Mutating a minibinder against holo-[acyl-carrier-protein] synthase

The target, holo-[acyl-carrier-protein] synthase from Actinomycetota: MVIGVGVDVVDVERFRASLTRTPTMRDRIFTPAELDHVATKFDPVLSLAARFAAREAVMKAMGLGLGAFGFHDASVRIDDAGAPHLIISGQAATLAVERGIDTWHLSLAHDAGVATAMVVASGQP

The starting binder, 66 residues long: MSKTLYFSDFDLDIEVPASQFEKEETTVKVGGNTLAIFKESENTISVLMKNDDSDDFEISEFDLSR

A model of the two together, with the target as the first chain:
């Protein structure tokens, strides 16, 4: 059963400017595993913008907003086939259990200067 | 007391109680905006500000000694 859906859109160049202006925020938002993964890419900011959108989409899928859980509590890993998956931990996992969520679905895209993430939370309420 | 934080992407001043800058990390809501505040040093904070009604945000660093 679908419990919630969330979508978020991030302006990539605004996000780039923000991280350039405030570089310590990279570590505050993204896990070491995520930063290691994107470090080999030609333009890591595209991938980071999508991962920021994923965090916002998770919040929206649970009907929550910024501050409900830590940024590291909702991260993205890429499997051997190149598909993105959510890793939900800490307070985010606690809130998910309270809502009957047991499964997360994630899709990421970027084009035309934006990065987007769509999240579906499913389970038994 | 309070500190006024200016967010240039929005041309917006947000007044934040100084007690919010004492912890390593805090979240505060002010006038339809949510601020995730991280203490970087004794006098420096990093802030992610997000309007509650949109996907718009700004990430900035502030010097509290000024």
């Amino acid at each position: 059963m679908v419990i919630g859906v969330g979508v978020d859109v991030v302006d990539v160049e605004r996000f780039r400017a923000s991280l350039t202006r405030t570089p310590t925020m990279r570590d505050r938002i993204f896990t070491p595993a995520e930063l290691d993964h994107v470090a080999t890419k030609f333009d890591p900011v595209l991938s980071l913008a999508a991962r920021f959108a994923a965090r916002e989409a998770v919040m929206k899928a649970m009907g929550l907003g910024l501050g409900a859980f830590g940024f590291h509590d909702a991260s993205v890993r890429i499997d051997d086939a190149g598909a993105p998956h959510l890793i939900i931990s800490g307070q985010a996992a606690t809130l998910a259990v309270e809502r009957g969520i047991d499964t997360w679905h994630l899709s990421l895209a970027h084009d035309a200067g934006v990065a987007t993430a769509m999240v579906v939370a499913s389970g038994q309420p | 007391m309070s500190k006024t934080l200016y967010f240039s992407d929005f041309d917006l001043d947000i007044e934040v109680p100084a007690s919010q800058f004492e912890k390593e990390e805090t979240t505060v809501k002010v006038g339809g905006n949510t601020l995730a505040i991280f203490k970087e040093s004794e006098n420096t904070i990093s802030v992610l500000m997000k309007n509650d009604d949109s996907d718009d945000f700004e990430i900035s660093e502030f010097d509290l000694s000024r």

The site lay mostly on the target's helices, which supplied nonpolar residues such as F15, L19, M25, I29, F52 and F71, along with the charged R14, R21, R28 and E56. A target strand added D8, V9 and V10, and loops added T22, L66 and G67. The binder met this surface mainly through its strands 4, 5 and 6. All structures and binding effects here are computed estimates that only experiments could confirm.

Each step mutated the running best, which at first was the starting binder.

Step 1. E40->S/L48->A/D55->V shortened or stripped the charge from three interface residues. Binder E40 had paired with target R28 and hydrogen-bonded to T24, and L48 had packed on target F52 and L66. D55 had bonded to the target's V9 backbone and K60, close to the like charge of D8. Here's what the trio did to this binder: it sharply lowered predicted affinity. No reliable pose emerged, perhaps because polar anchors and nonpolar bulk were removed together.

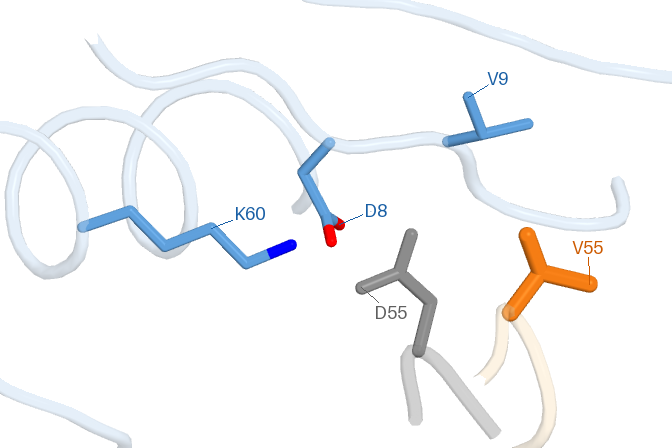
D55->V beside target D8, V9 and K60, with the old side chain in gray, the new one in orange and target residues in blue. Each close-up shows one of several predicted models, with close polar atoms joined by dashes; the text goes by what most predictions agree on, which may be fewer bonds.

Step 2. E24->G/K50->Y/E61->K changed a loop glutamate paired with target R28, a lysine lying against target E56, and a glutamate whose backbone bonded to target T22. With these mutations, the binder's modelled hold on the target loosened greatly. Y50 packed on target E56 and L66, but G24 made no lasting contact and K61 only grazed T22. Losing charges that complemented R28 and E56 may have outweighed the new packing.

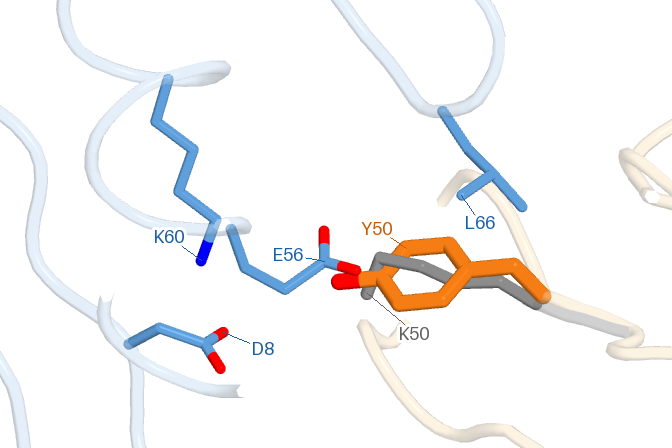
K50->Y with target D8, E56, K60 and L66.

Step 3. E58->R/I59->L/S60->I rewrote part of strand 6. Binder I59 had rested on target S18, T22 and M25, with a backbone hydrogen bond to R21, while its two neighbors had only brushed the target. Introduced into this binder, the set was a large setback for predicted binding. The complex could not be modelled with confidence. An arginine near target R21 might have been repelled, but there were no contacts to test that idea against.

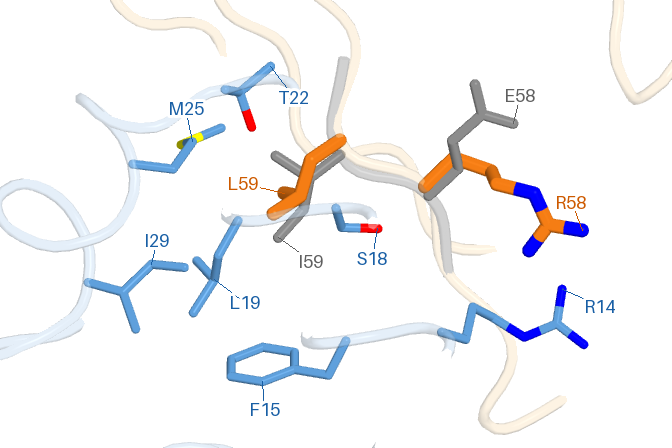
I59->L and E58->R with target R14, F15, S18, L19, T22, M25 and I29.

Step 4. L48->M/K50->F/D56->G replaced the leucine on target F52 and L66, the lysine on target E56, and an aspartate salt-bridged to target R14. Here's what that did to computed affinity: it lowered it. M48 reached target I29, F52 and F71, but F50 and G56 hardly engaged. The flexible methionine seemed to fit, so the cost may have come from the two lost charges or from glycine loosening the strand.

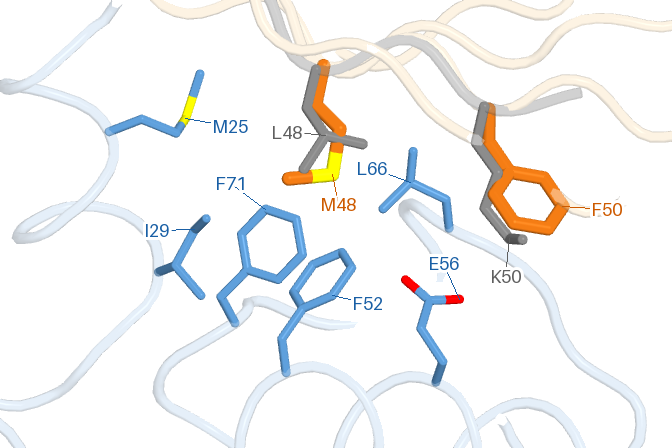
L48->M and K50->F with target M25, I29, F52, E56, L66 and F71.

Step 5. F38->E/F57->W/E58->Q altered two rings and a peripheral glutamate near target R21. Binder F38 had packed on target M25, R28 and F71, and F57 on target V10, F15 and F52. With this combination, the predicted grip loosened. E38 formed a salt bridge with R28 but left M25 and F71, while W57 kept F15 and F52 and traded V10 for R14. Binder K39 also lost its backbone bond to R28. The new charge pair was probably poor compensation for uncovering nonpolar surface.

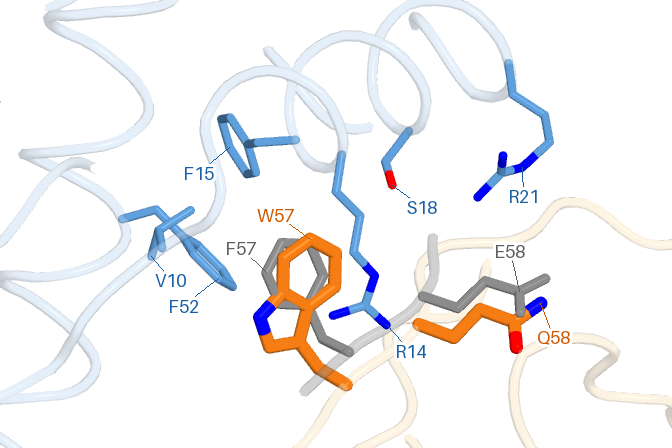
F57->W and E58->Q with target V10, R14, F15, S18, R21 and F52.

Step 6. S46->R/D55->V/I59->L replaced a serine hydrogen-bonded to target T24, the aspartate by target D8, V9 and K60, and the isoleucine on target S18, T22 and M25. Together they were a major setback for modelled binding, and no dependable pose was found. Valine cannot make the side-chain hydrogen bonds of aspartate, and arginine may have been too large for position 46. V55 and L59 had each appeared in an earlier loss, though never alone.

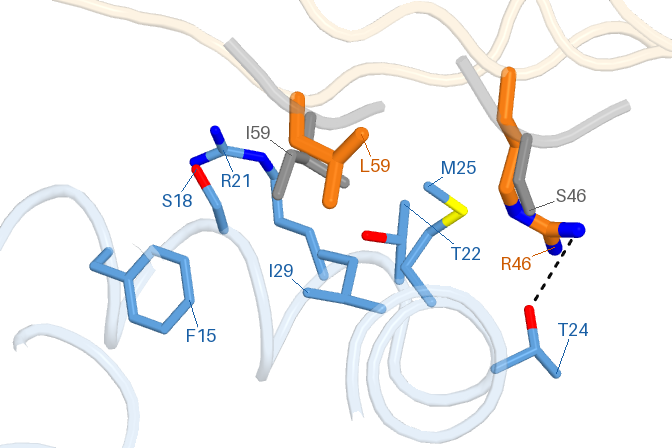
I59->L and S46->R with target F15, S18, R21, T22, T24, M25 and I29.

Step 7. D56->L/E58->D/I59->V removed the partner of target R14, shortened the glutamate near target R21 and trimmed the isoleucine on target S18, T22 and M25. Here's what the mutations did: they reduced expected affinity. D58 gained a salt bridge with R21 and V59 kept the isoleucine's contacts, but L56 only skimmed R14 and binder S46 lost its bond to target T24. Those losses, or the smaller volume at 59, could have been responsible.

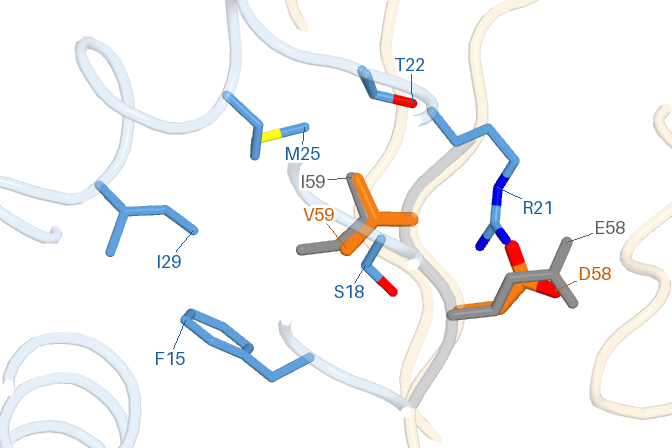
I59->V and E58->D with target F15, S18, R21, T22, M25 and I29.

Step 8. A36->V/D55->N/S60->A enlarged an alanine on target L66, neutralized the aspartate between target D8 and K60, and trimmed a serine that grazed target R21 and T22. With these three, the computed hold tightened, and the design became the running best. N55 gave up the K60 salt bridge but kept the bond to V9's backbone and gained one to D8. V36 reached target F71, and binder K50 picked up target L66. Turning repulsion into a hydrogen bond plausibly helped, as could the added packing, but the shares could not be separated.

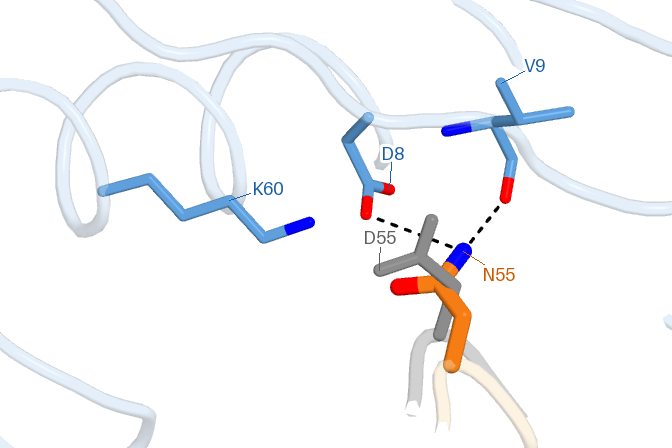
D55->N with target D8, V9 and K60.

Step 9. I59->F put a ring in place of the isoleucine that lay on target S18, T22 and M25 and bonded through its backbone to R21. Introduced alone, it was an improvement for predicted binding and was carried forward. F59 kept those three packing partners and added target F15, L19 and I29. Its backbone now bonded to S18 and T22, and that of binder A60 to T22 as well. The ring apparently filled a nonpolar pocket that the smaller side chains had only partly occupied.

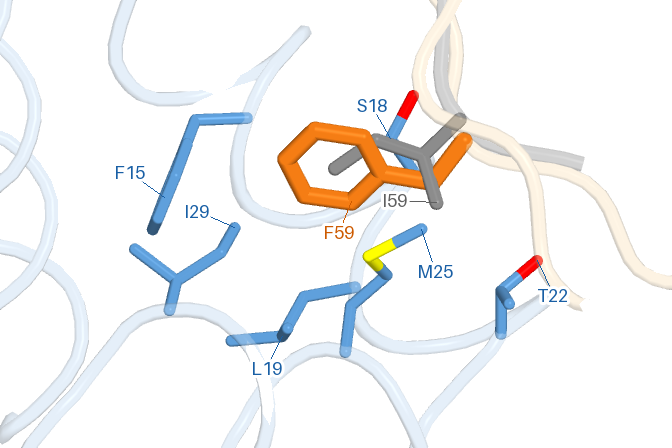
I59->F with target F15, S18, L19, T22, M25 and I29.

Step 10. D9->P replaced a binder loop aspartate that formed a salt bridge with target R21. Here's what proline did there: it lowered modelled affinity. P9 scarcely reached R21, and binder F59 lost its backbone bond to target S18. Binder E58 took up R21 and bonded to S18, but that did not make up the difference. Either the original charge pair or the loop's shape, which proline constrains, probably mattered.

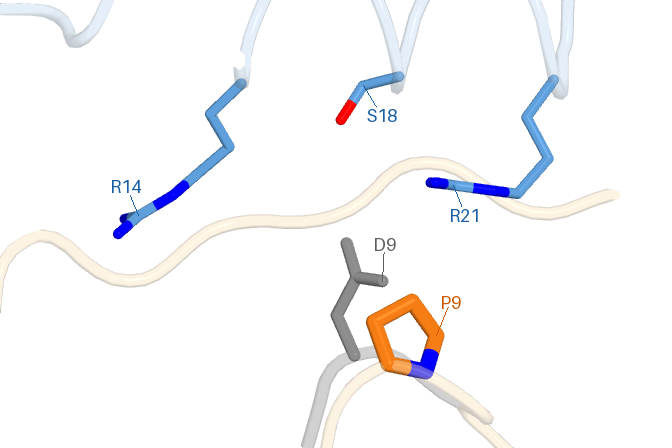
D9->P with target R14, S18 and R21.

Step 11. E40->A cut back the strand 4 glutamate paired with target R28. With this single mutation, the predicted hold loosened. A40 made only marginal contact with R28, and no other contacts changed. This was direct support for the value of that salt bridge, even with binder E24 also serving the same arginine.

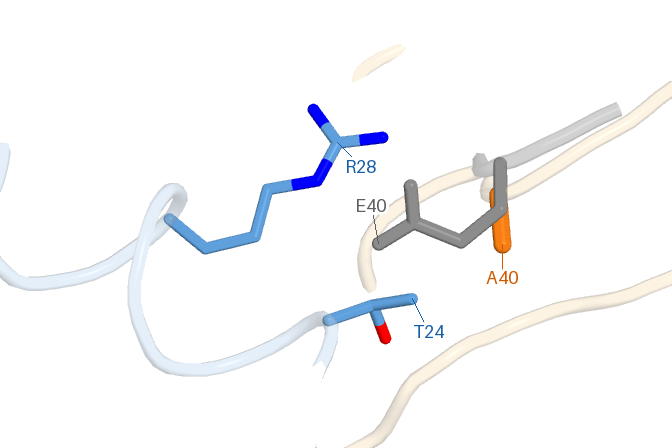
E40->A with target T24 and R28.

Step 12. E40->L/K50->E/A60->V changed that glutamate again, along with the alanine whose backbone bonded to target T22 and the lysine that by now salt-bridged target E56 and packed on L66. The set was a setback for computed binding. E50 still touched L66 but faced E56 with a like charge, and L40 and V60 made only faint contacts. Binder E24 also let go of target R28, and S46 of target T24. Disrupted charge pairing at both sites was the likely cause.

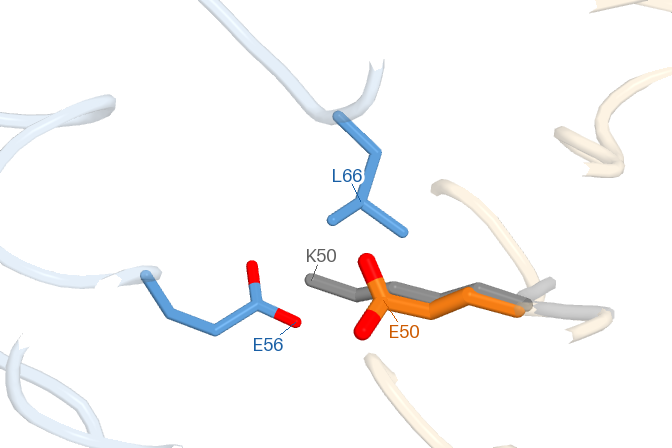
K50->E with target E56 and L66.

Step 13. F10->L/F38->V/S46->N replaced a loop residue with no stable target contact, the ring on target M25, R28 and F71, and the serine bonded to target T24. Here's what they did to expected affinity: they lowered it steeply. N46 kept T24 and added M25, but V38 touched only R28. Binder E24 lost its salt bridge and A60 its backbone bond. Valine was probably too short to replace the ring, though L10 might also have disturbed the binder's own fold.

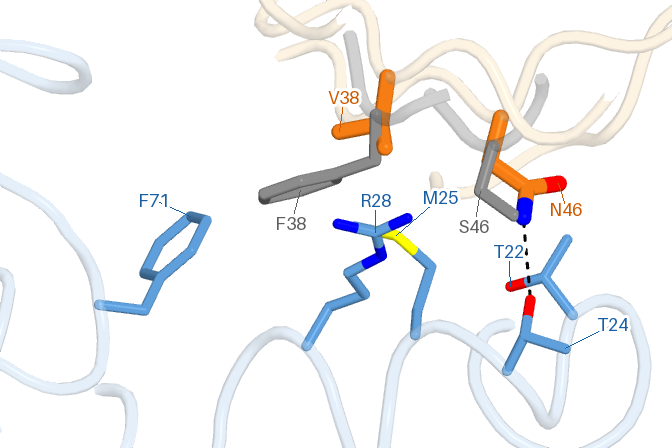
S46->N and F38->V with target T22, T24, M25, R28 and F71.

Step 14. F38->I/E40->R/F57->S removed the ring on target M25, R28 and F71, reversed the charge facing R28, and replaced the ring on target V10, R14, F15 and F52. With these mutations, the modelled hold loosened drastically, leaving no trustworthy pose. Two lost aromatic anchors and an arginine set against an arginine offered several possible explanations.

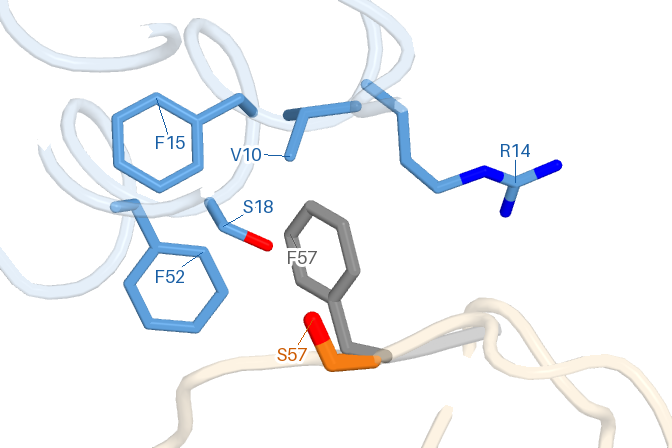
F57->S with target V10, R14, F15, S18 and F52.

Step 15. F38->Q/K50->H/N55->H exchanged the same strand 4 ring, the lysine paired with target E56, and the asparagine bonded to target D8. Introduced together, they were a severe setback for predicted binding. Q38 kept only target R28, H50 kept only L66, and H55 left D8 to brush target K60. Like glutamate and valine before it, glutamine at 38 missed M25 and F71, and neither histidine appeared able to take over the polar bond it replaced.

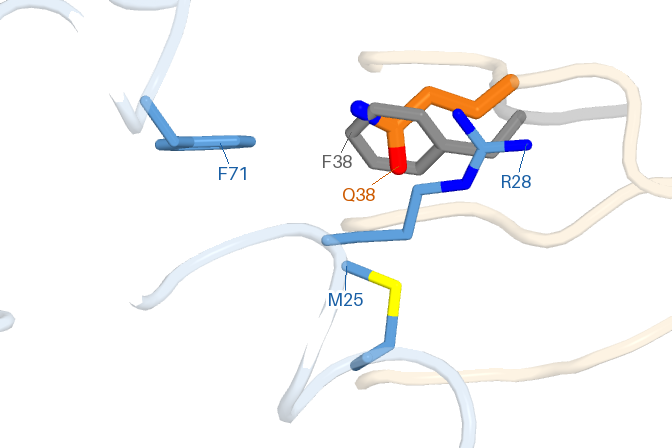
F38->Q with target M25, R28 and F71.

Step 16. E24->L/F59->Y/E61->D removed a partner of target R28, added a hydroxyl to the ring in the pocket around target F15, L19 and I29, and shortened a glutamate grazing target T22 and T24. Here's what that did to this binder: it lowered computed affinity. L24 made no lasting contact, and D61 rested on T22. Y59 kept its backbone bonds but packed only on T22 and M25, while binder F38 lost target M25. The hydroxyl may have kept the ring out of the nonpolar pocket, compounding the lost salt bridge.

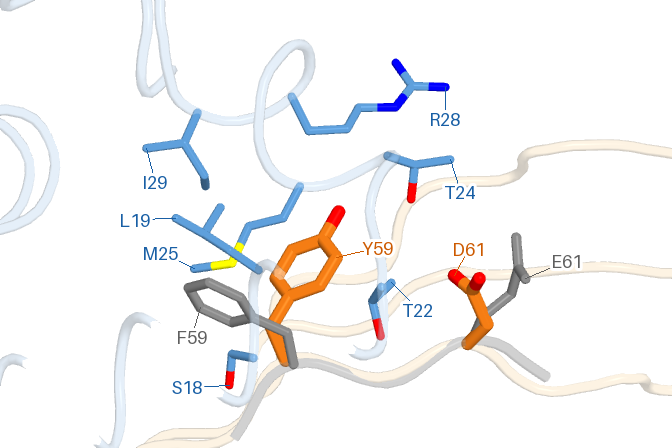
F59->Y and E61->D with target S18, L19, T22, T24, M25, R28 and I29.

Step 17. E61->D shortened that glutamate by target T22 and T24 on its own. With this mutation, the predicted hold was essentially unchanged, and the running best stayed as it was. D61 packed on T22, while binder S46 lost its bond to T24. The result suggested that the loss in step 16 came mainly from the other two mutations.

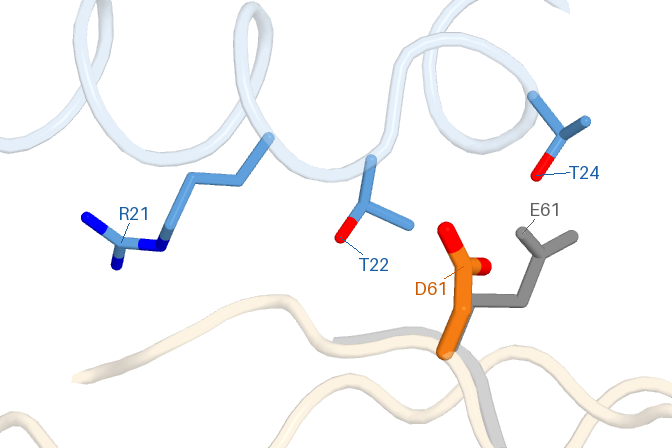
E61->D with target R21, T22 and T24.

The best design overall came from step 9 and carried A36->V/D55->N/I59->F/S60->A. It had a confidently modelled interface and was predicted to bind far better than the starting binder.

Its sequence: MSKTLYFSDFDLDIEVPASQFEKEETTVKVGGNTLVIFKESENTISVLMKNDDSNDFEFAEFDLSR

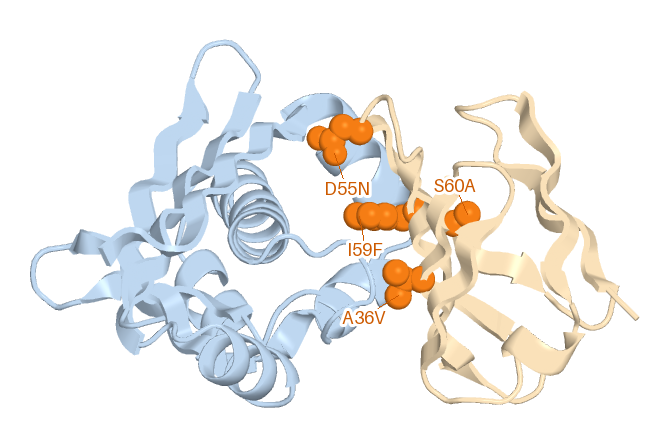
The final complex, with the target in pale blue, the binder in pale orange and the side chains that differ from the start as orange spheres.

For this target, the predictions favored three binder phenylalanines: F38 on target M25, R28 and F71, F57 on target V10, R14, F15 and F52, and F59 in the pocket lined by target F15, L19, M25 and I29. F59 had the clearest support, since it was introduced alone. Binder V36 and L48 extended the nonpolar contact over target L66, F52 and F71.

Around that core, the predictions favored matched polar groups. Binder D9 paired with target R21, E24 and E40 with target R28, and K50 with target E56, while D56 lay against target R14. A neutral asparagine at binder 55 suited target D8, and position 61 accepted either acid.

The modelled results argued against smaller or polar replacements for the rings, like charges facing target R28 or E56, and loss of the acids at binder 9 and 40. Only those last two losses were tested singly, so the other cautions are inferences from combined mutations.